# Editing an antibody against a DUF4440 protein

A histidine sits in a short loop between two helices, with an aspartate beside it and alanine-rich surface on either side. This is our site on the target, a DUF4440 domain-containing protein from Pseudomonadota.

Target sequence: MQTANAATPQEEASAFFLKFAAAQNAHDIAAVRALLWDSPDFLWVTRGVQIRGAKAALDNFSSYYSGTWQLEPEMDKLSVRALTADTMQILVPVVFTRGNPGQTPQKAKFLISQTLIRAADGWHVATILPVADTQLK

Starting antibody Fv: VH: QVQLVESGGGVVQPGRSLRLSCAASGFTFSEDLSHWVRQAPGKGLEWVAVISYSGNNKYSVDSVKGRFTISRDNSKNTLFLQMNSLRAEDTAVYYCAKRDLGYSAFPIFGVWGQGTTVTVSS VL: QSVLTQPPSVSAAPGQKVTISCSGSSSNSRLLEYSWYQQLPGTAPKLLIYDNNKRPSGIPDRFSGSKSGTSTTLGITGLQTGDEADYYCGTTTYVGVIYVFGGGTKLTVL

Folding the sequences together gives this model.
């Protein structure tokens, strides 16, 4: 990307997370694969279970695609910390609609932490750490 | 090398139904989304619907919701569009389209069929 | 609704250069990746440009794409009468799975 006005970390993080959410909402396995950091050191922690490696993470996302799996990110509340030129951390509240096949889907809100790593072909998520949302009050 | 061929178009009266098919030939399809795009006479391109590879997740433009159903049969590399309660404004050439994963993992339409024409006479 | 604006028509003489603009309106449009499609009369669209400025195999380098801010541009140099066609930009808005085409631009080669 040629830019005279280089994208800010906030803009890059927002673009990445919009791509990630769109891919998840489409159940788009190819797009999700392209956004994951392809490394055995990838880490996703969910419900106390550690999912290590991009292959295992993709398999787990693919299993969710048999049922209801939809993300509604609160993009106006996305924050970012640029840790290095090639590493940043996203925090974004997301409402998930989730359900196994044949079950009534349930909504749940999480604060999603992601660590992104920049490679030659763009940003990739290296960690996904959902935290149960706590009310601001 | 990969070819998409639409069929099932025709001339019908408002309120009737048609079923479009899109058959893929050439190389084995990769796991991917499949789309329908239409173009009314003298008008621009309009995205109509998408279906996930598993067939479980579908989206369509609001104007066709409740009337059109996208489906697929992966064992035959075939995509379908069931069009019920047809209206004059559904008159268009209907294309199936897919991305070419050799170029990008994100939505682009690198592979198109030649289209099938649906005419709804009022 | 379409969020991509293109001029309805452009024209130029054979051998000349023409540009076709495509403007998005969302706050994230700066970071969207745009594609361009050519539709010759009576045919299906064909991908000309993807990821703002990349050409598929078989597309000559007289077709180019560029992006500045929320706007993307298709450039065609050395115009030929065979370039007379409709041209569409397209992108995902990253709101769901909606793909959006511009309204199209008719290129006339005088």
């Amino acid at each position: 990307m040629q830019t005279a006005n280089a994208a800010t970390p906030q803009e890059e993080a927002s673009a990445f997370f919009l791509k990630f959410a769109a891919a998840q909402n489409a159940h788009d396995i190819a797009a999700v694969r392209a956004l994951l950091w392809d490394s055995p050191d990838f880490l996703w922690v969910t419900r106390g279970v550690q999912i290590r490696g991009a292959k295992a993470a993709l398999d787990n996302f693919s299993s969710y695609y048999s049922g209801t799996w939809q993300l509604e990110p609160e993009m106006d509340k996305l924050s970012v910390r640029a840790l290095t030129a090639d590493t940043m951390q996203i925090l974004v509240p997301v409402v998930f609609t989730r359900g196994n096949p044949g079950q009534t889907p349930q909504k749940a809100k999480f604060l999603i932490s992601q660590t992104l790593i920049r490679a030659a072909d763009g940003w990739h998520v290296a960690t996904i750490l959902p935290v149960a949302d706590t009310q601001l009050k | 090398q990969v070819q998409l061929v639409e069929s099932g178009g025709g001339v019908v009266q408002p309120g009737r139904s048609l079923r479009l098919s899109c058959a893929a030939s050439g190389f084995t399809f990769s796991e991917d989304l499949s789309h329908w795009v239409r173009q009314a006479p003298g008008k621009g391109l309009e995205w109509v619907a998408v279906i996930s590879y598993s067939g479980n997740n579908k989206y369509s433009v609001d104007s066709v919701k409740g009337r059109f159903t996208i489906s697929r049969d992966n064992s035959k590399n075939t995509l379908f569009l069931q069009m019920n309660s047809l209206r004059a404004e559904d008159t268009a050439v209907y294309y199936c389209a897919k991305r070419d994963l050799g170029y990008s993992a994100f939505p682009i339409f690198g592979v198109w069929g030649q289209g099938t024409t649906v005419t709804v006479s009022s | 609704q379409s969020v991509l604006t293109q001029p309805p028509s452009v024209s130029a003489a054979p051998g000349q250069k023409v540009t076709i603009s495509c403007s998005g309106s969302s706050s994230n449009s700066r970071l969207l990746e745009y594609s361009w499609y050519q539709q010759l009369p009576g045919t299906a669209p064909k991908l000309l440009i993807y990821d703002n400025n990349k050409r598929p195999s078989g597309i000559p380098d007289r077709f180019s794409g560029s992006k500045s801010g929320t706007s993307t541009t298709l450039g065609i140099t050395g115009l030929q009468t065979g370039d007379e066609a409709d041209y569409y930009c397209g992108t995902t808005t990253y709101v769901g799975v909606i793909y959006v085409f511009g309204g199209g631009t008719k290129l006339t080669v005088l």

Every structure and outcome here is computed, so each verdict reflects a modelled interface and no laboratory measurement. Numbering runs sequentially along each chain, and the parent is the best design so far.

## Heavy E to I at position 31, Y to F at 59, R to K at 99

Heavy E31 grazes target I29, heavy Y59 hydrogen-bonds to target N25 and Q70, and heavy R99 forms a salt bridge with target D28. What happens with isoleucine, phenylalanine and lysine in their places?

Prediction: The variant scores below the parent. Lysine keeps the bridge, but isoleucine finds no steady contact, and phenylalanine, lacking a hydroxyl, loses the hydrogen bonds. That loss may contribute, though no edit is isolated.

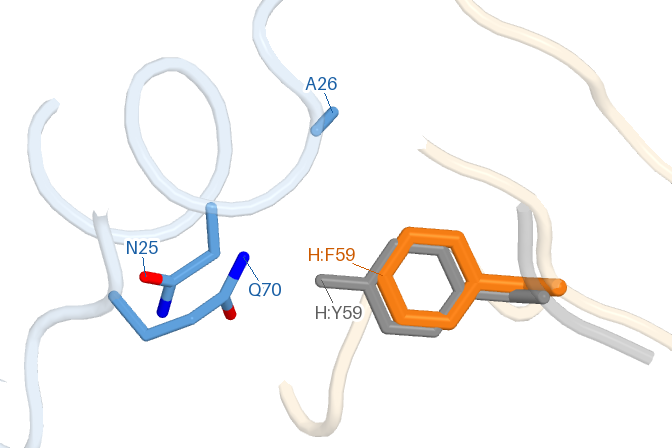
Heavy Y to F at position 59, old side chain gray and new orange, with target N25, A26 and Q70 in blue. In every panel, a dashed line is a polar contact in that particular model; the text counts only contacts that most of the models share.

## Heavy N to T at position 56, light R to Y at 30

Heavy N56 brushes target Y65 and S66, while light R30 pairs with the charge of target E11. Do threonine and tyrosine serve better?

Prediction: They come out behind. Threonine hydrogen-bonds to the Y65 backbone and rests against S66, while tyrosine lies against E11. Perhaps the lost salt bridge outweighs these gains.

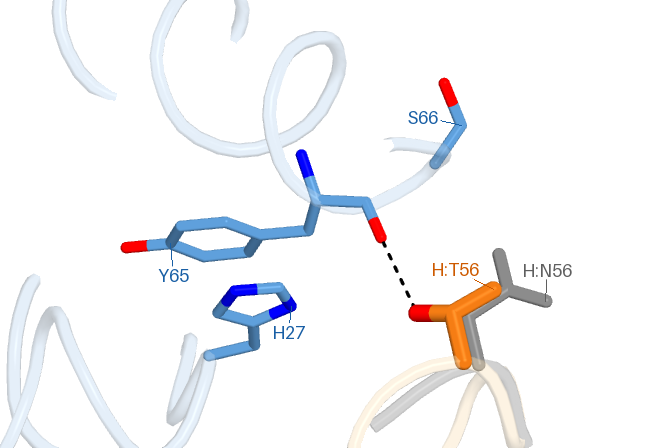
Heavy N to T at position 56, with target H27, Y65 and S66.

## Heavy L to I at position 33, N to H at 57, light N to S at 28

Heavy L33 lies against target D28. Heavy N57 meets target H27 and hydrogen-bonds to N25 and Q70, and light N28 skims target L18. How do isoleucine, histidine and serine fare?

Prediction: They score far below the parent. The modelled complex is too uncertain for its contacts to tell us why.

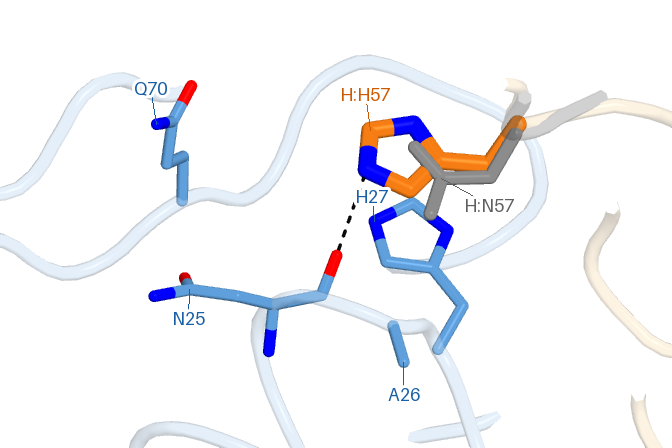
Heavy N to H at position 57, with target N25, H27 and Q70.

## Heavy N to Y at position 56, N to G at 57, light Y to K at 94

Heavy N56 grazes target Y65 and S66, heavy N57 engages target N25, H27 and Q70, and light Y94 covers target L18. What do tyrosine, glycine and lysine bring?

Prediction: The parent stays ahead. Tyrosine settles against target S66 and G67, but glycine and lysine keep only faint contacts. Thinner packing at H27 and L18 is one possible cause.

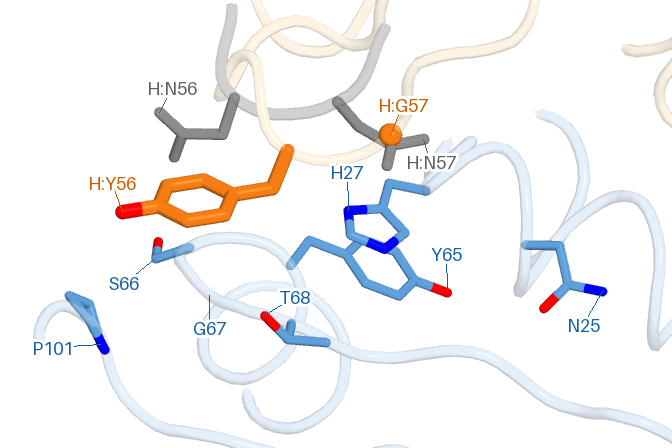
Heavy N to Y at position 56 and N to G at 57, with target N25, H27, S66 and G67.

## Heavy A to L at position 105, light L to F at 31

Heavy A105 lightly touches target D28, A30, A31 and A34, and light L31 leans on target E11. What does more hydrophobic bulk do?

Prediction: This variant falls far behind. Leucine reaches target A31 and L35, heavy F106 loses L35, and the new phenylalanine meets target S14. The added bulk may shift how the antibody sits.

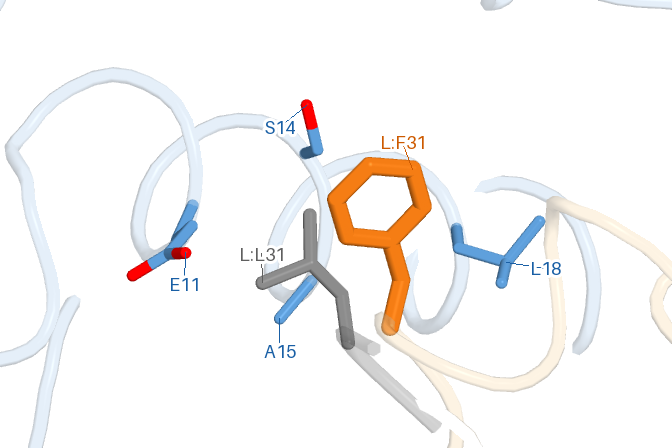
Light L to F at position 31, the old binder overlaid on the new pose, with target E11, S14 and L18.

## Heavy L to N at position 33

Heavy L33, in CDR-H1, presses against target D28. How does a polar side chain of similar size compare?

Prediction: Asparagine scores above leucine, and this variant becomes the parent. It still contacts D28 and adds a hydrogen bond to the target A26 backbone, while heavy Y53 gains packing against target Y65. This lone edit earns the credit, probably because an amide suits a charged loop with accessible backbone better than a hydrocarbon does.

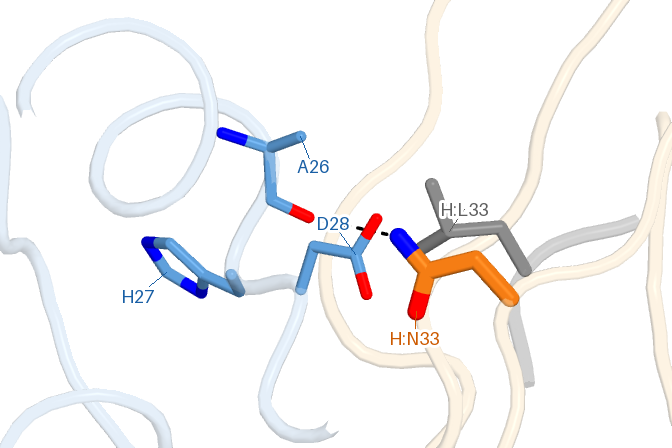
Heavy L to N at position 33, with target A26, H27 and D28.

## Heavy S to N at position 54, N to L at 57

In CDR-H2, heavy S54 has no steady partner, while heavy N57 bonds to the target N25 backbone and touches H27. What follows from asparagine and leucine here?

Prediction: The pair comes out ahead and is carried forward. Asparagine hydrogen-bonds to the target Y65 backbone, and leucine keeps the H27 contact. Heavy Y59 loses its hydrogen bonds and light R30 its salt bridge, so these look dispensable here. The new backbone bond may compensate, but either edit could drive the gain.

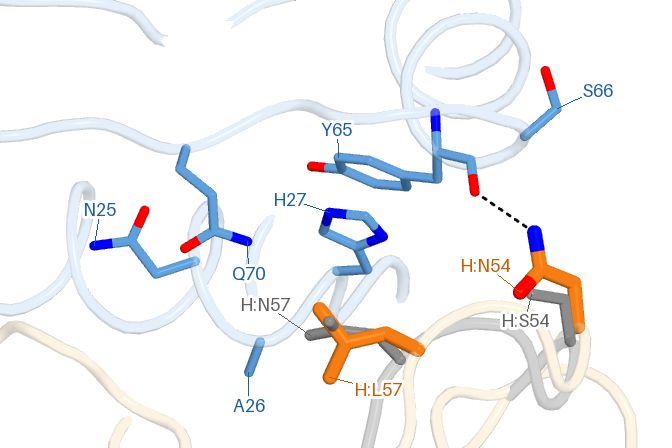
Heavy S to N at position 54 and N to L at 57, with target N25, H27 and Y65.

## Heavy L to Y at position 101, Y to G at 103, light V to T at 95

Heavy L101 rests on target A30, heavy Y103 has no lasting contact, and light V95 skims target A22, N25 and A26. Where do tyrosine, glycine and threonine leave us?

Prediction: About level with the parent, which stays. Tyrosine only grazes A30. Threonine's backbone hydrogen-bonds to N25, but light V97 loses target A26, so gains and losses may cancel.

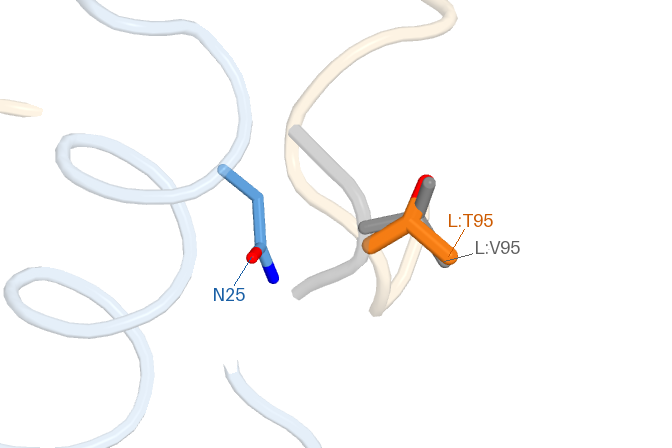
Light V to T at position 95, with target N25.

## Light S to L at position 29, L to Y at 31, Y to A at 94

Light S29 lacks a steady partner, and light L31 meets target S14 and L18. Light Y94 contacts target L18 and P73, its backbone bonding to A22 and N25. What changes with leucine, tyrosine and alanine?

Prediction: The variant roughly ties, and the parent remains. The new tyrosine lies against target S14 and M75, while leucine and alanine hold no contact. The contacts do not explain why losing Y94 costs so little.

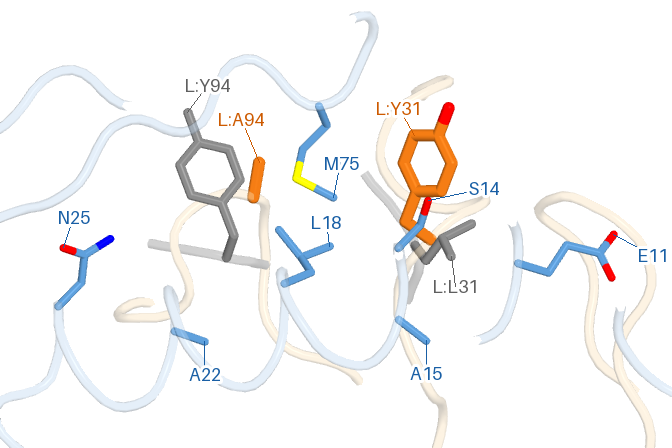
Light L to Y at position 31 and Y to A at 94, with target S14, L18 and M75.

## Heavy S to T at position 52, Y to G at 53, light R to L at 30

Heavy S52 brushes target A26 and H27, heavy Y53 nestles against target H27, I29 and Y65, and light R30 now lacks a partner. How do threonine, glycine and leucine compare?

Prediction: They land far below the parent. Glycine makes no steady contact, and the other two make only faint ones. Heavy N33 loses target A26 and D28, and heavy E31 loses a salt bridge to target R33. Removing the ring plausibly loosens this whole patch, though the other edits may contribute.

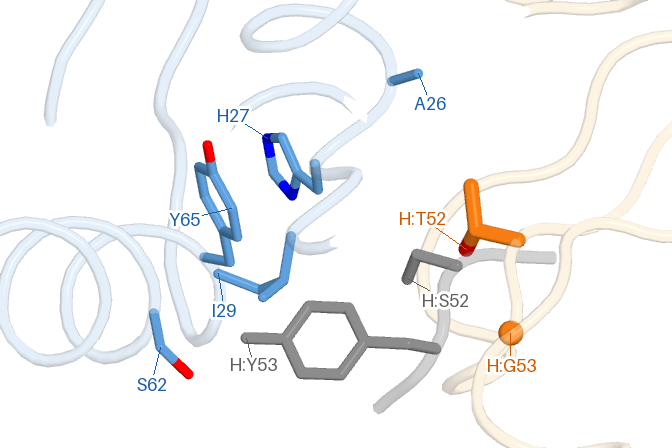
Heavy S to T at position 52 and Y to G at 53, with target H27, I29 and Y65.

## Heavy E to D at position 31, light N to L at 53

Heavy E31 bridges to target R33, and light N53 has no stable contact. Do a shorter acid and a leucine matter?

Prediction: The variant scores about even, so the parent stands. Aspartate only brushes target I29 and A30, and leucine stays unengaged. The R33 bridge apparently adds little.

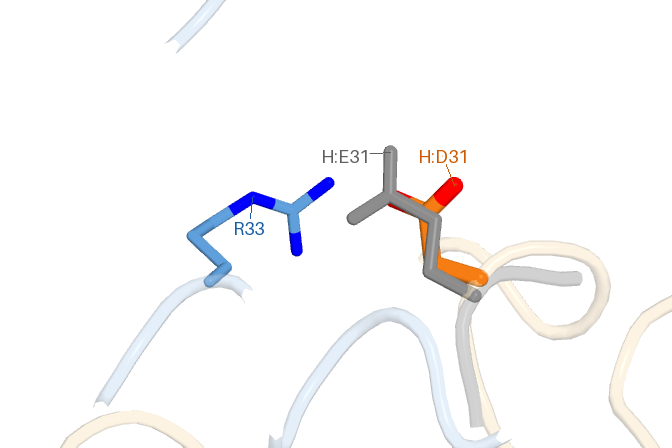
Heavy E to D at position 31, with target R33.

## Heavy Y to R at position 53

The ring of heavy Y53 spans target H27, I29 and Y65. What does a long, charged side chain do there?

Prediction: Arginine comes out far behind, keeping only I29. Heavy N33 loses its packing against target D28, heavy D32 sits near that like charge, and the bridge to target R33 disappears. This single edit suggests that the ring positions the neighbouring loop as well as filling its own site.

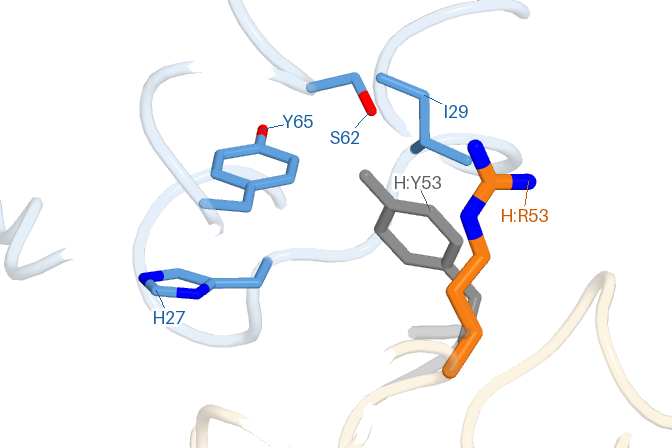
Heavy Y to R at position 53, with target H27, I29, S62 and Y65.

## Heavy L to Y at position 101, I to G at 108, light V to T at 95

Heavy L101 sits on target A30, heavy I108 has no steady contact, and light V95 grazes target A22, N25 and A26. How do tyrosine and threonine fare with the glycine at 108?

Prediction: This variant scores above the parent and replaces it. Tyrosine hydrogen-bonds to target D28 and covers D28, A30 and A31, while heavy R99 gives up its D28 bridge. Heavy Y53 gains a hydrogen bond to target S62. Threonine's contacts are faint, and glycine has none.

The same tyrosine and threonine only tied alongside glycine at heavy 103. Perhaps glycine at 108, or keeping Y103, lets CDR-H3 seat the new ring.

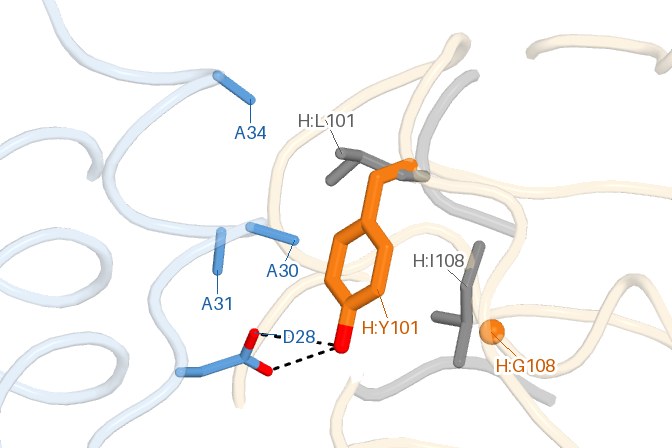
Heavy L to Y at position 101 and I to G at 108, with target D28, A30 and A31.

## Heavy S to L at position 52, Y to M at 101, A to K at 105

Heavy S52 skims target A26 and H27, heavy Y101 holds target D28, A30 and A31, and heavy A105 fits against target A31 and L35. What about leucine, methionine and lysine?

Prediction: The variant falls far behind, with no reliable pose to inspect. Methionine lacks the hydroxyl and lysine brings charge to a nonpolar patch, but these explanations are conjecture.

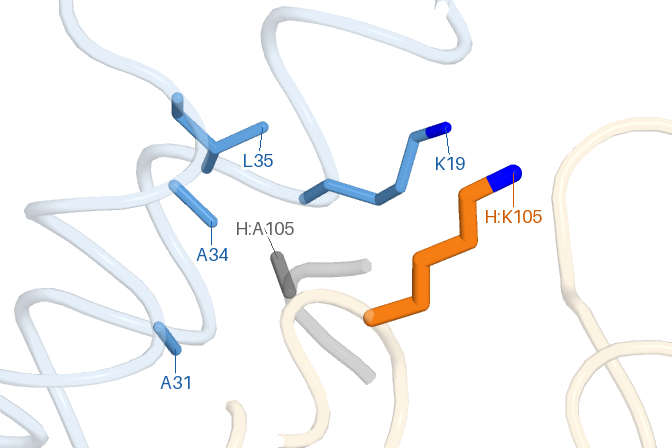
Heavy A to K at position 105, with target K19, A31, A34 and L35.

## What this target wants

The best design carries heavy N33, N54, L57, Y101 and G108, plus light T95. It scores far above the start, with a confidently predicted interface.

Final sequence: VH: QVQLVESGGGVVQPGRSLRLSCAASGFTFSEDNSHWVRQAPGKGLEWVAVISYNGNLKYSVDSVKGRFTISRDNSKNTLFLQMNSLRAEDTAVYYCAKRDYGYSAFPGFGVWGQGTTVTVSS VL: QSVLTQPPSVSAAPGQKVTISCSGSSSNSRLLEYSWYQQLPGTAPKLLIYDNNKRPSGIPDRFSGSKSGTSTTLGITGLQTGDEADYYCGTTTYTGVIYVFGGGTKLTVL

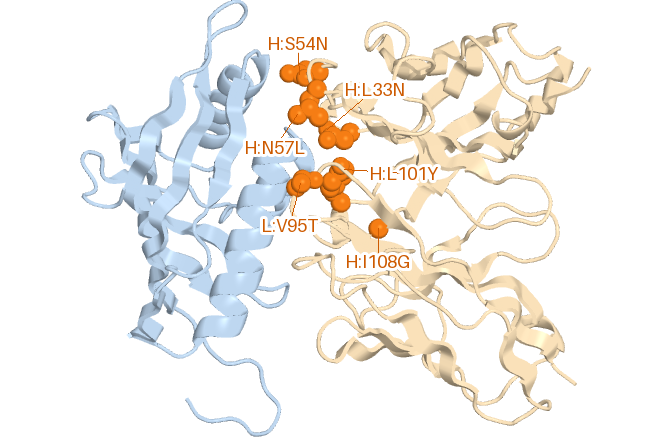
The final complex, target pale blue and binder pale orange, with side chains that differ from the start as orange spheres.

The predictions favor, most clearly, tyrosine at heavy 53 against target H27, I29 and Y65, and a small amide at heavy 33 beside target A26 and D28. Grouped edits also support asparagine at heavy 54 for the target Y65 backbone, leucine at heavy 57 against target H27, and tyrosine at heavy 101 for target D28, given a suitable CDR-H3.

Along the helices, heavy A105 and F106 provide nonpolar packing, light L32 covers target L18 and K19, and the acidic light E33 pairs with K19. Of these, only A105 is tested by edits.

The predictions disfavor removing the ring at heavy 53 and, less certainly, adding bulk or charge at heavy 105. Salt bridges to target E11 and R33 appear less important than close packing and hydrogen bonds around the histidine loop.